The target is the DNA/RNA-binding protein Alba from unclassified Methanomassiliicoccales.

Target sequence: MFEGNVMFVGKKPIMSYVLTAVPKLEELGGLTVRARGMSISKAVDIALILQDRYVKECHIDAIDIRTEVLDGENGEKVKVSSIEIRLSSPVTTAK

Starting nanobody binder, numbered sequentially along the chain: EVQLVESGGGVVQPGGSLRLSCVASRIIKGLKLAAWYRQTPGNQRDWLATIDDDGSTAYADSVKGRFTVSRDNAKNTVYLQMNSLRPEDTALYYCRDFLNGYWGQGTLVTVSS

Predicted starting complex, target first:
Amino acid sequence: MFEGNVMFVGKKPIMSYVLTAVPKLEELGGLTVRARGMSISKAVDIALILQDRYVKECHIDAIDIRTEVLDGENGEKVKVSSIEIRLSSPVTTAK
Amino acid sequence: EVQLVESGGGVVQPGGSLRLSCVASRIIKGLKLAAWYRQTPGNQRDWLATIDDDGSTAYADSVKGRFTVSRDNAKNTVYLQMNSLRPEDTALYYCRDFLNGYWGQGTLVTVSS
């Protein structure tokens, strides 16, 4: 799921995110991969696969980690870890 | 010399189907990462679907369930099967080779009664 240049990592296979991210990174010149909890390792994998295989000029500009406080099912507050990985591509046109 | 050639566009009625083809010239060393886009006048090209050389795919929400991207590596060709077409699908359809940076010239799809 995208909100602007932010991709939220969920339950889909890693390659579904990677293949969606390539056109988005090309269009916008940048992309932020965001994940919580157990999806954090998946976000790291997505970023590295993009850099290693598909967008070799892709740069990891920043990695931000933080604690988020979410509302549980019954109004209970739950703390989770989150990550934001900011990617950039310096070239969006090719010949 | 043209590196990517789209074909298969035409005029169809709503609810109809079309299959687009994108043939890469052999100077392209295989379509490793390919995509389909479409464009209406005055707008940017919209991404529709991506396919890699292992056959993994991803789709834009607007076409998921209606469009299927596939490939035939022996023919250096990528396809877009478009089903349940709507007037909103009327556009010029482009093939993209991400790794080499090529666009095709486009093939026109018109969905009209």
């Amino acid at each position: 799921m995208f909100e602007g240049n932010v991709m939220f990592v969920g339950k889909k296979p890693i390659m579904s995110y990677v293949l969606t991210a390539v056109p988005k990174l090309e269009e916008l010149g940048g992309l932020t991969v965001r994940a919580r909890g157990m999806s954090i390792s998946k976000a790291v994998d997505i970023a590295l696969i993009l850099q290693d295989r598909y967008v070799k000029e892709c740069h990891i500009d920043a990695i931000d980690i933080r604690t988020e406080v979410l509302d549980g099912e019954n109004g209970e507050k739950v703390k989770v870890s989150s990550i934001e990985i900011r990617l950039s591509s310096p070239v969006t046109t090719a010949k | 010399e043209v590196q990517l050639v789209e074909s298969g566009g035409g005029v169809v009625q709503p609810g109809g189907s079309l299959r687009l083809s994108c043939v890469a010239s052999r100077i392209i060393k295989g379509l490793k990462l390919a995509a389909w886009y479409r464009q209406t006048p005055g707008n940017q090209r919209d991404w529709l679907a991506t396919i890699d050389d292992d056959g993994s795919t991803a789709y834009a929400d607007s076409v998921k369930g209606r469009f299927t991207v596939s490939r035939d590596n022996a023919k250096n060709t990528v396809y877009l099967q478009m089903n349940s077409l709507r007037p909103e699908d009327t556009a010029l359809y482009y093939c993209r080779d991400f790794l080499n940076g090529y666009w095709g010239q486009g093939t026109l799809v018109t969905v009209s009664s």

All structures here are modeled, and every effect on binding is a prediction rather than a measurement.

## Design 1

Changing the binder's threonine 57 to alanine and glycine 101 to isoleucine greatly reduces predicted binding relative to the starting nanobody, which remains the running best. Position 57 in CDR2 only grazes target Leu19 before and after, and position 101 in CDR3 has no stable contact in either form. Binder Leu99, however, loses its packing against target Tyr54, so the edits may disturb CDR3 indirectly.

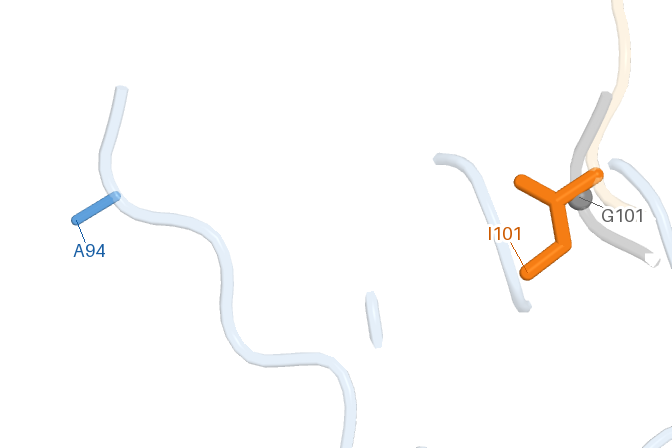
Glycine 101 to isoleucine is shown with target Ala94, with the old residue gray, the new one orange and the target blue. Each close-up shows one of several predicted models, with close polar atoms joined by dashes; the text follows the consensus of the predictions, so the two can differ.

## Design 2

Predicted binding falls sharply with aspartate 52 to serine, aspartate 54 to serine and arginine 96 to aspartate. No reliable pose emerges. In the running best, CDR2 residue Asp52 hydrogen-bonds to target Tyr54, Asp54 makes no lasting contact, and CDR3 residue Arg96 forms a salt bridge with target Glu26. Aspartate at 96 would turn that attraction into repulsion, a plausible contributor.

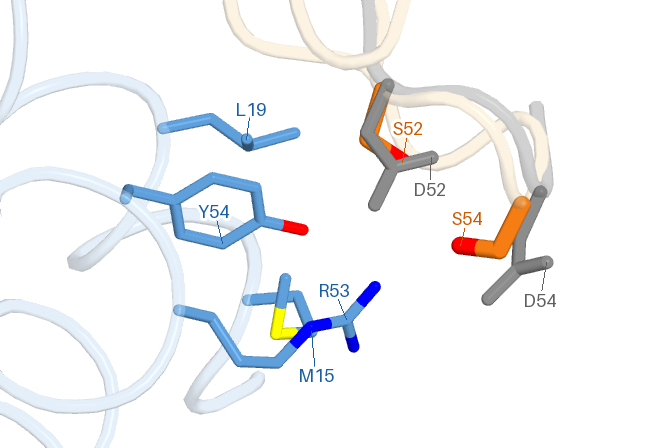
Aspartate 52 to serine and aspartate 54 to serine are overlaid on the earlier pose with target Met15, Leu19, Arg53 and Tyr54.

## Design 3

Leucine 99 to proline and glycine 101 to alanine, both in CDR3, reduce predicted binding. Pro99 still packs against target Tyr54 and adds Lys56, while Ala101 stays free, but the pose shifts. Binder Tyr37 meets target Pro23 and Phe98 leaves it. The binder's Trp47 gains a backbone hydrogen bond to target Glu27, and a like-charge pairing of binder Asp46 with Glu27 replaces that of binder Lys64 with target Lys12. Proline's rigid backbone may underlie this rearrangement.

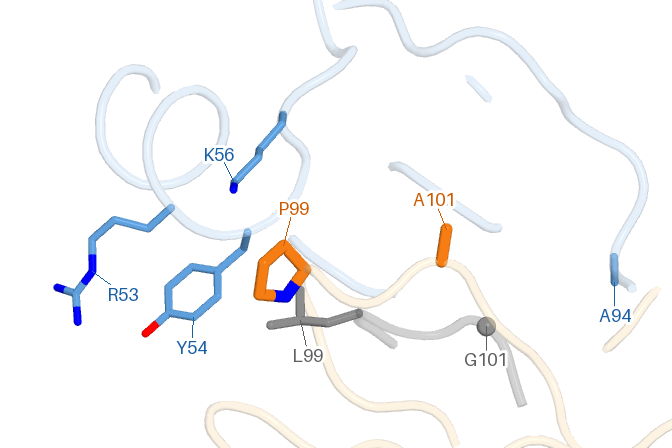
Leucine 99 to proline and glycine 101 to alanine appear with target Arg53, Tyr54, Lys56 and Ala94.

## Design 4

Combining aspartate 54 to phenylalanine, arginine 96 to lysine and phenylalanine 98 to histidine greatly reduces predicted binding. The complex cannot be modeled with confidence. Binder Phe98, in CDR3, had rested against Val22, Pro23 and Glu26 on a target helix, a partly nonpolar patch that may suit histidine less well. The neighboring salt bridge is edited too, so the causes cannot be separated.

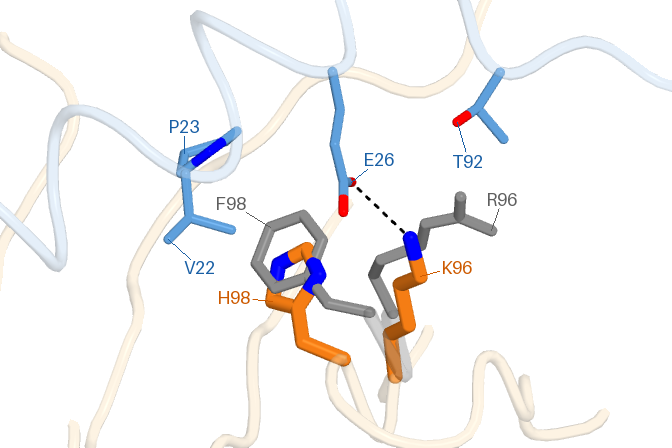
Phenylalanine 98 to histidine and arginine 96 to lysine appear with target Val22, Pro23, Glu26 and Thr92.

## Design 5

With alanine 58 to lysine, leucine 99 to valine and glycine 101 to leucine, predicted binding is much reduced. The binder's placement becomes uncertain. Its CDR2 residue Ala58 had packed against target Leu19, where a long, charged side chain may not fit, and the shorter Val99 might fall short of target Tyr54.

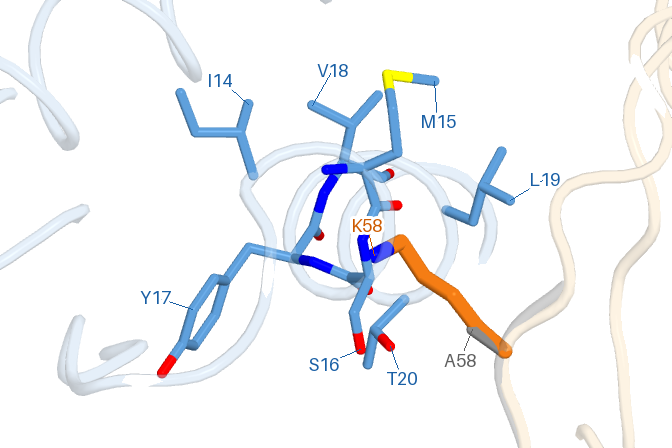
Alanine 58 to lysine is overlaid on the earlier pose beside target Ile14 through Thr20.

## Design 6

Phenylalanine 98 to leucine and glycine 101 to asparagine lower predicted binding. Binder Leu98 keeps target Pro23 but gives up Val22 and Glu26, and Asn101 merely brushes target Thr92 and Ala94. Thinner coverage of the helix may contribute.

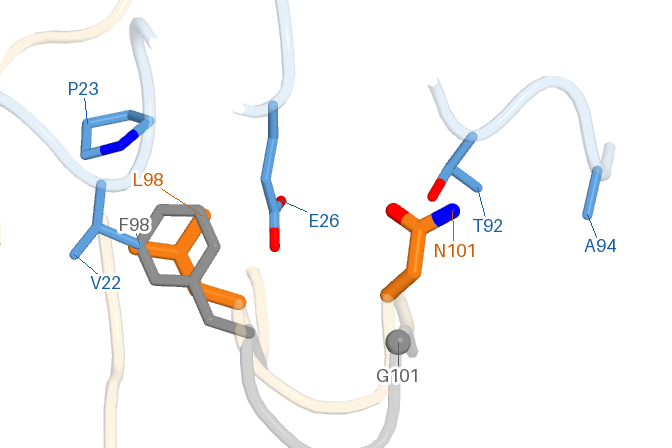
Phenylalanine 98 to leucine and glycine 101 to asparagine appear with target Val22, Pro23, Glu26, Thr92 and Ala94.

## Design 7

Predicted binding is reduced by aspartate 52 to isoleucine and aspartate 54 to alanine. Binder Ile52 packs against target Tyr54 but cannot hydrogen-bond through its side chain as aspartate did. Position 54 stays out of contact, making the lost bond the likelier explanation.

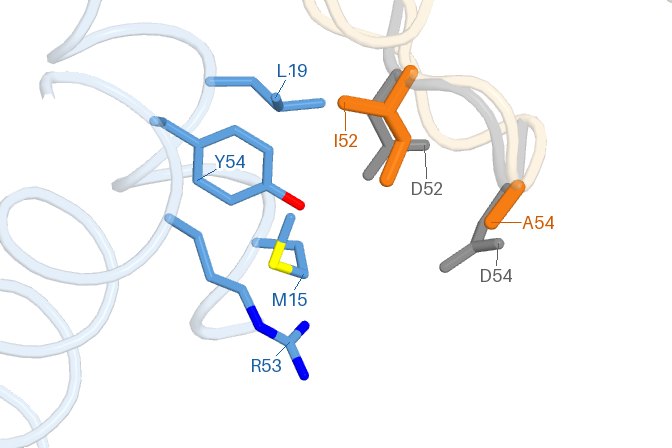
Aspartate 52 to isoleucine and aspartate 54 to alanine appear with target Met15, Leu19, Arg53 and Tyr54.

## Design 8

Threonine 57 to leucine with arginine 96 to phenylalanine brings a large drop in predicted binding. No dependable pose is found. Binder Thr57 had only skimmed target Leu19, so suspicion falls on Phe96, which offers no positive charge to target Glu26.

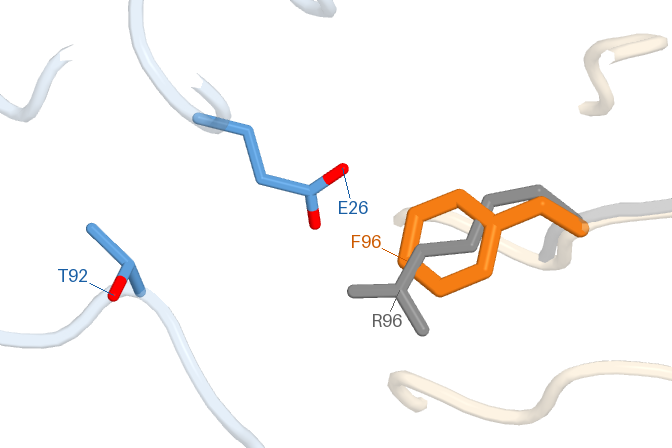
Arginine 96 to phenylalanine is overlaid on the earlier pose with target Glu26 and Thr92.

## Design 9

The CDR2 edits aspartate 52 to leucine, aspartate 53 to arginine and serine 56 to aspartate greatly reduce predicted binding. The pose is unresolved. Binder Asp53 had no regular partner, and Ser56 lightly touched target Met15 and Leu19. Leucine at 52 removes the group that bonded to target Tyr54, which may account for part of the loss.

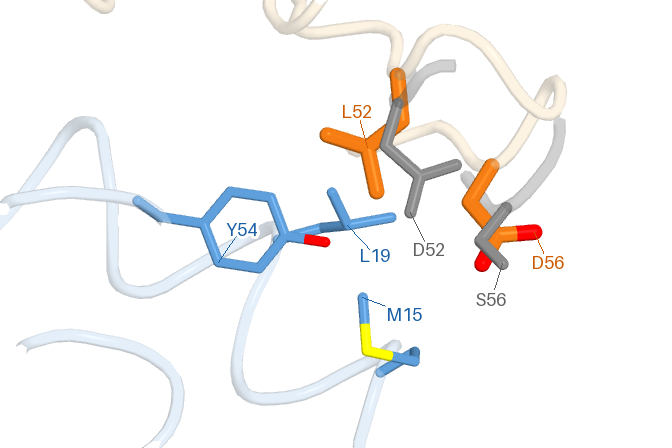
Aspartate 52 to leucine and serine 56 to aspartate appear with target Met15, Leu19 and Tyr54.

## Design 10

Aspartate 53 to arginine and leucine 99 to methionine improve predicted binding, and both carry forward in a new running best. Binder Arg53 makes no lasting contact, and Met99 packs against target Tyr54 as leucine did. Flexible methionine may fit the ring better, but the contacts do not explain the gain.

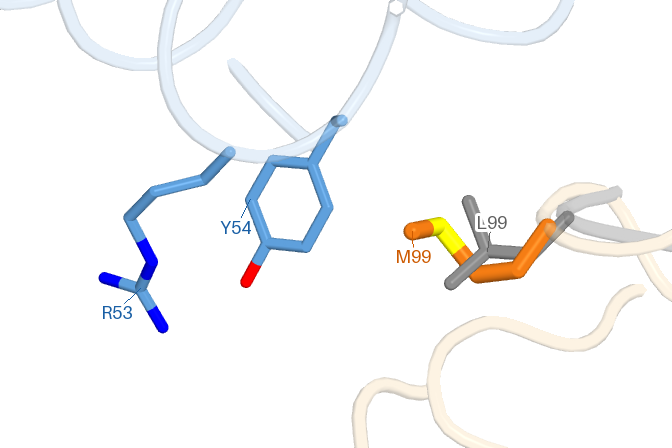
Leucine 99 to methionine appears with target Arg53 and Tyr54.

## Design 11

Aspartate 52 to threonine and arginine 96 to lysine leave predicted binding much reduced. Binder Asp52, which in this model of the running best only grazes target Met15, Leu19 and Tyr54, gives way to a threonine packed against Leu19. Lys96 keeps the salt bridge to target Glu26. Arginine's broader charged group or a partner for Tyr54 may matter, but neither is tested alone.

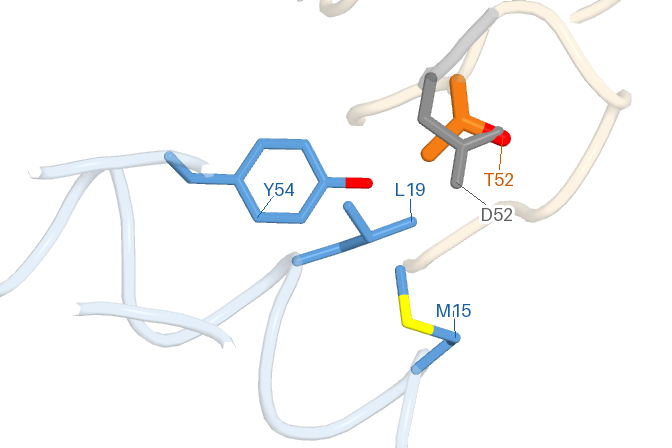
Aspartate 52 to threonine appears with target Met15, Leu19 and Tyr54.

## Design 12

Predicted binding improves with lysine 32 to glutamate and glycine 101 to lysine, and this design becomes the running best. Binder position 32, in CDR1, has no stable contact either way, while Lys101 forms a new salt bridge with Glu57 in a target loop. That pairing is a plausible source of the gain, although the charge reversal at 32 could also help.

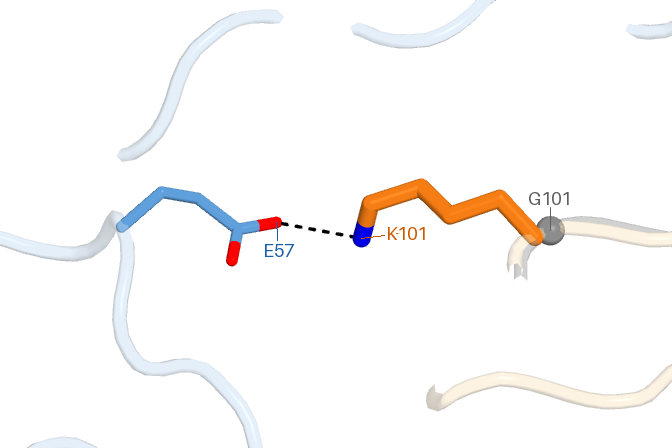
Glycine 101 to lysine appears with target Glu57.

## Design 13

Leucine 31 to isoleucine and phenylalanine 98 to methionine leave predicted binding essentially unchanged, and neither is kept. CDR1 position 31 remains out of contact. Binder Met98 retains target Pro23 but loses Val22 and Glu26, while Lys101 gains a salt bridge to Glu26. These changes may offset each other.

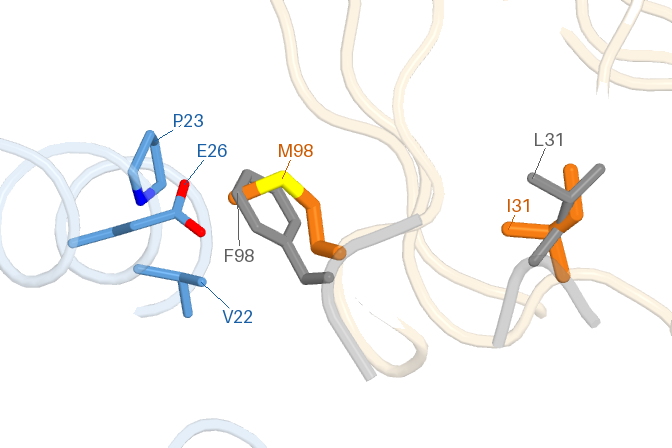
Phenylalanine 98 to methionine and leucine 31 to isoleucine appear with target Val22, Pro23 and Glu26.

## Design 14

Threonine 50 to tyrosine, aspartate 52 to phenylalanine and methionine 99 to phenylalanine sharply reduce predicted binding. Modeling yields no trustworthy pose. Binder Thr50, in CDR2, had packed against target Leu19 and hydrogen-bonded to its backbone, while Asp52 and Met99 engaged target Tyr54. Bulky rings probably crowd these close contacts and forfeit the hydrogen bonds.

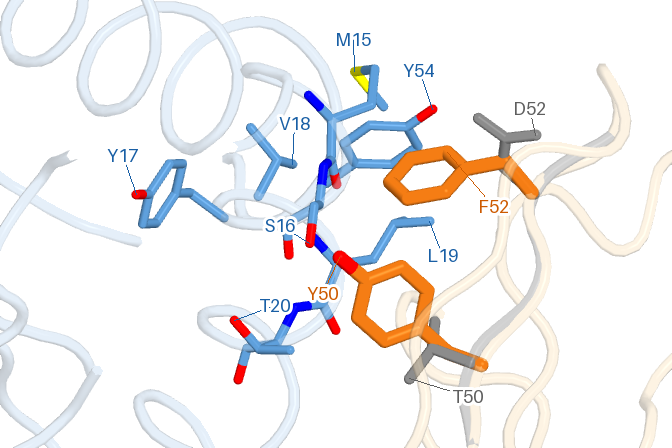
Threonine 50 to tyrosine and aspartate 52 to phenylalanine are overlaid on the earlier pose with target Met15 through Thr20 and Tyr54.

## Design 15

Together, aspartate 52 to asparagine, serine 56 to glutamate and phenylalanine 98 to methionine improve predicted binding, and all enter the running best. Binder Asn52, similar in shape to aspartate, keeps the hydrogen bond to target Tyr54. The longer Glu56 packs against target Met15, which serine only brushed. Met98 covers target Val22 and Pro23 but leaves Glu26, which gains a hydrogen bond from binder framework residue Tyr37. Since Met98 brought no gain in design 13, the CDR2 edits may be responsible, alone or in concert with it.

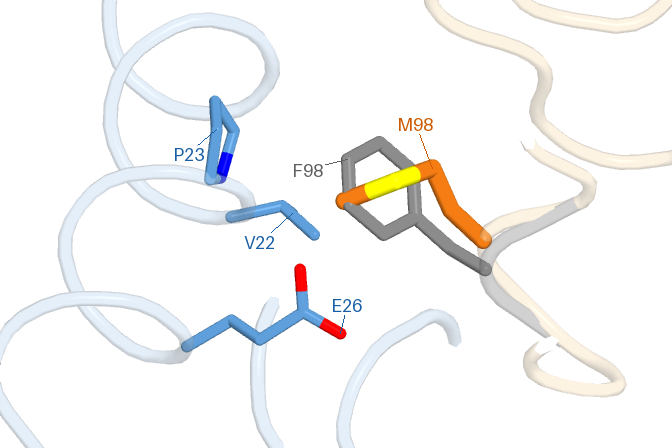
Phenylalanine 98 to methionine appears with target Val22, Pro23 and Glu26.

## Design 16

Predicted binding is greatly reduced by leucine 33 to tryptophan, glutamate 56 to histidine and alanine 58 to asparagine. The binding arrangement is left in doubt. Each edit replaces a packing residue: Leu33 in CDR1 against target Val22 and Tyr54, Glu56 against Met15, and Ala58 against Leu19 and Thr20. The larger side chains at 33 and 58 may lack room.

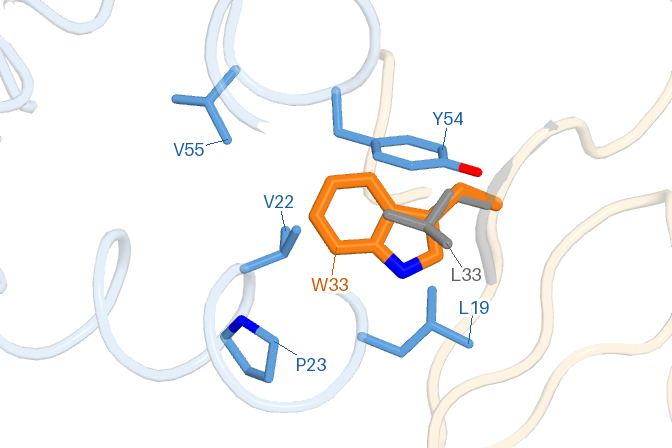
Leucine 33 to tryptophan is overlaid on the earlier pose with target Leu19, Val22, Pro23, Tyr54 and Val55.

## Design 17

Glutamate 32 to glutamine and methionine 98 to valine reduce predicted binding. Binder Gln32 loses the faint contact that glutamate makes with target Arg53 and Tyr54 in the running best, and Val98 hardly reaches target Val22. The hydrogen bonds from binder Tyr37 to Glu26 and from Thr50 to the Leu19 backbone also disappear. Valine may be too short to keep the helix seated.

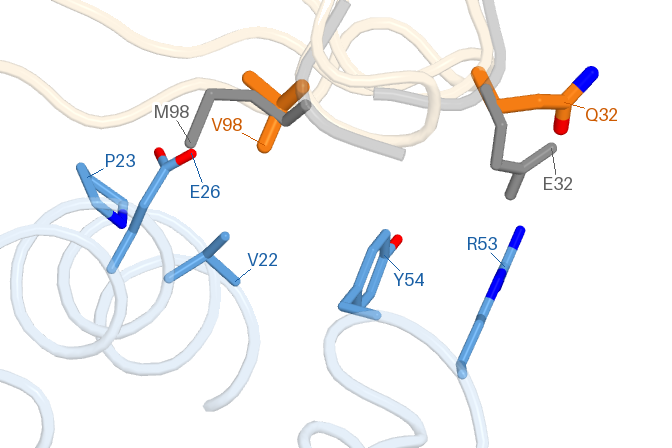
Methionine 98 to valine and glutamate 32 to glutamine appear with target Val22, Pro23, Glu26, Arg53 and Tyr54.

## Design 18

With leucine 33 to phenylalanine, threonine 57 to valine and arginine 96 to tryptophan, predicted binding drops steeply. Binder Phe33 adds target Leu19 to its packing, Val57 still skims Leu19, and Trp103 picks up target Ala94. However, Trp96 only grazes target Glu26, Tyr37 loses its bond to that residue, and Met99 leaves target Tyr54. The added packing apparently cannot make up for these losses.

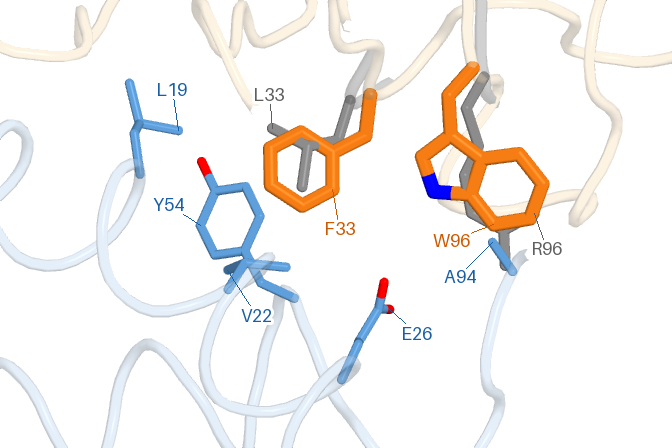
Leucine 33 to phenylalanine and arginine 96 to tryptophan appear with target Leu19, Val22, Glu26, Tyr54 and Ala94.

## Design 19

Alanine 58 to tyrosine, methionine 98 to isoleucine and methionine 99 to tryptophan greatly reduce predicted binding. No convincing pose remains. Tyrosine may collide with target Leu19 and Thr20, where alanine sat, and the stiffer CDR3 side chains may fit Val22, Pro23 and Tyr54 less well than the methionines.

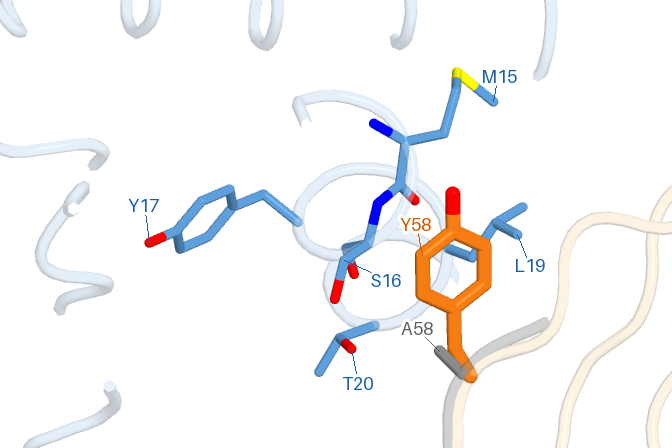
Alanine 58 to tyrosine is overlaid on the earlier pose with target Met15, Ser16, Tyr17, Leu19 and Thr20.

## Overall best design

Design 15 is the best overall, with a confidently modeled interface and predicted binding greatly improved over the start. It carries the edits from designs 10, 12 and 15.

Final sequence: EVQLVESGGGVVQPGGSLRLSCVASRIIKGLELAAWYRQTPGNQRDWLATINRDGETAYADSVKGRFTVSRDNAKNTVYLQMNSLRPEDTALYYCRDMMNKYWGQGTLVTVSS

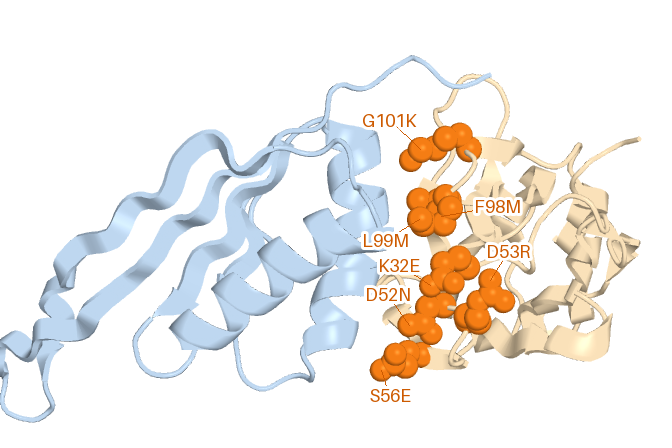
The final complex shows the target in pale blue, the binder in pale orange and side chains that differ from the start as orange spheres.

## What the predictions favor

The predictions favor nonpolar packing along the target helix from Met15 to Pro23 and around Tyr54, anchored by polar contacts. Binder Leu33, framework Trp47 and a small Ala58 provide packing, with Glu56 reaching Met15 and flexible methionines at 98 and 99. Binder Thr50 hydrogen-bonds to the Leu19 backbone, and position 52 does best with asparagine or aspartate, which can bond to Tyr54. Target Glu26 calls for positive charges and a hydrogen-bond donor, supplied in the final model by Arg96, Lys101 and Tyr37.

Because edits were always combined, individual preferences remain inferences. The predictions argue against replacing Arg96, even with lysine, and against enlarging positions 33, 50 or 58. They also disfavor nonpolar side chains at 52 and 101, branched ones at 98, and proline, valine or aromatic rings at 99.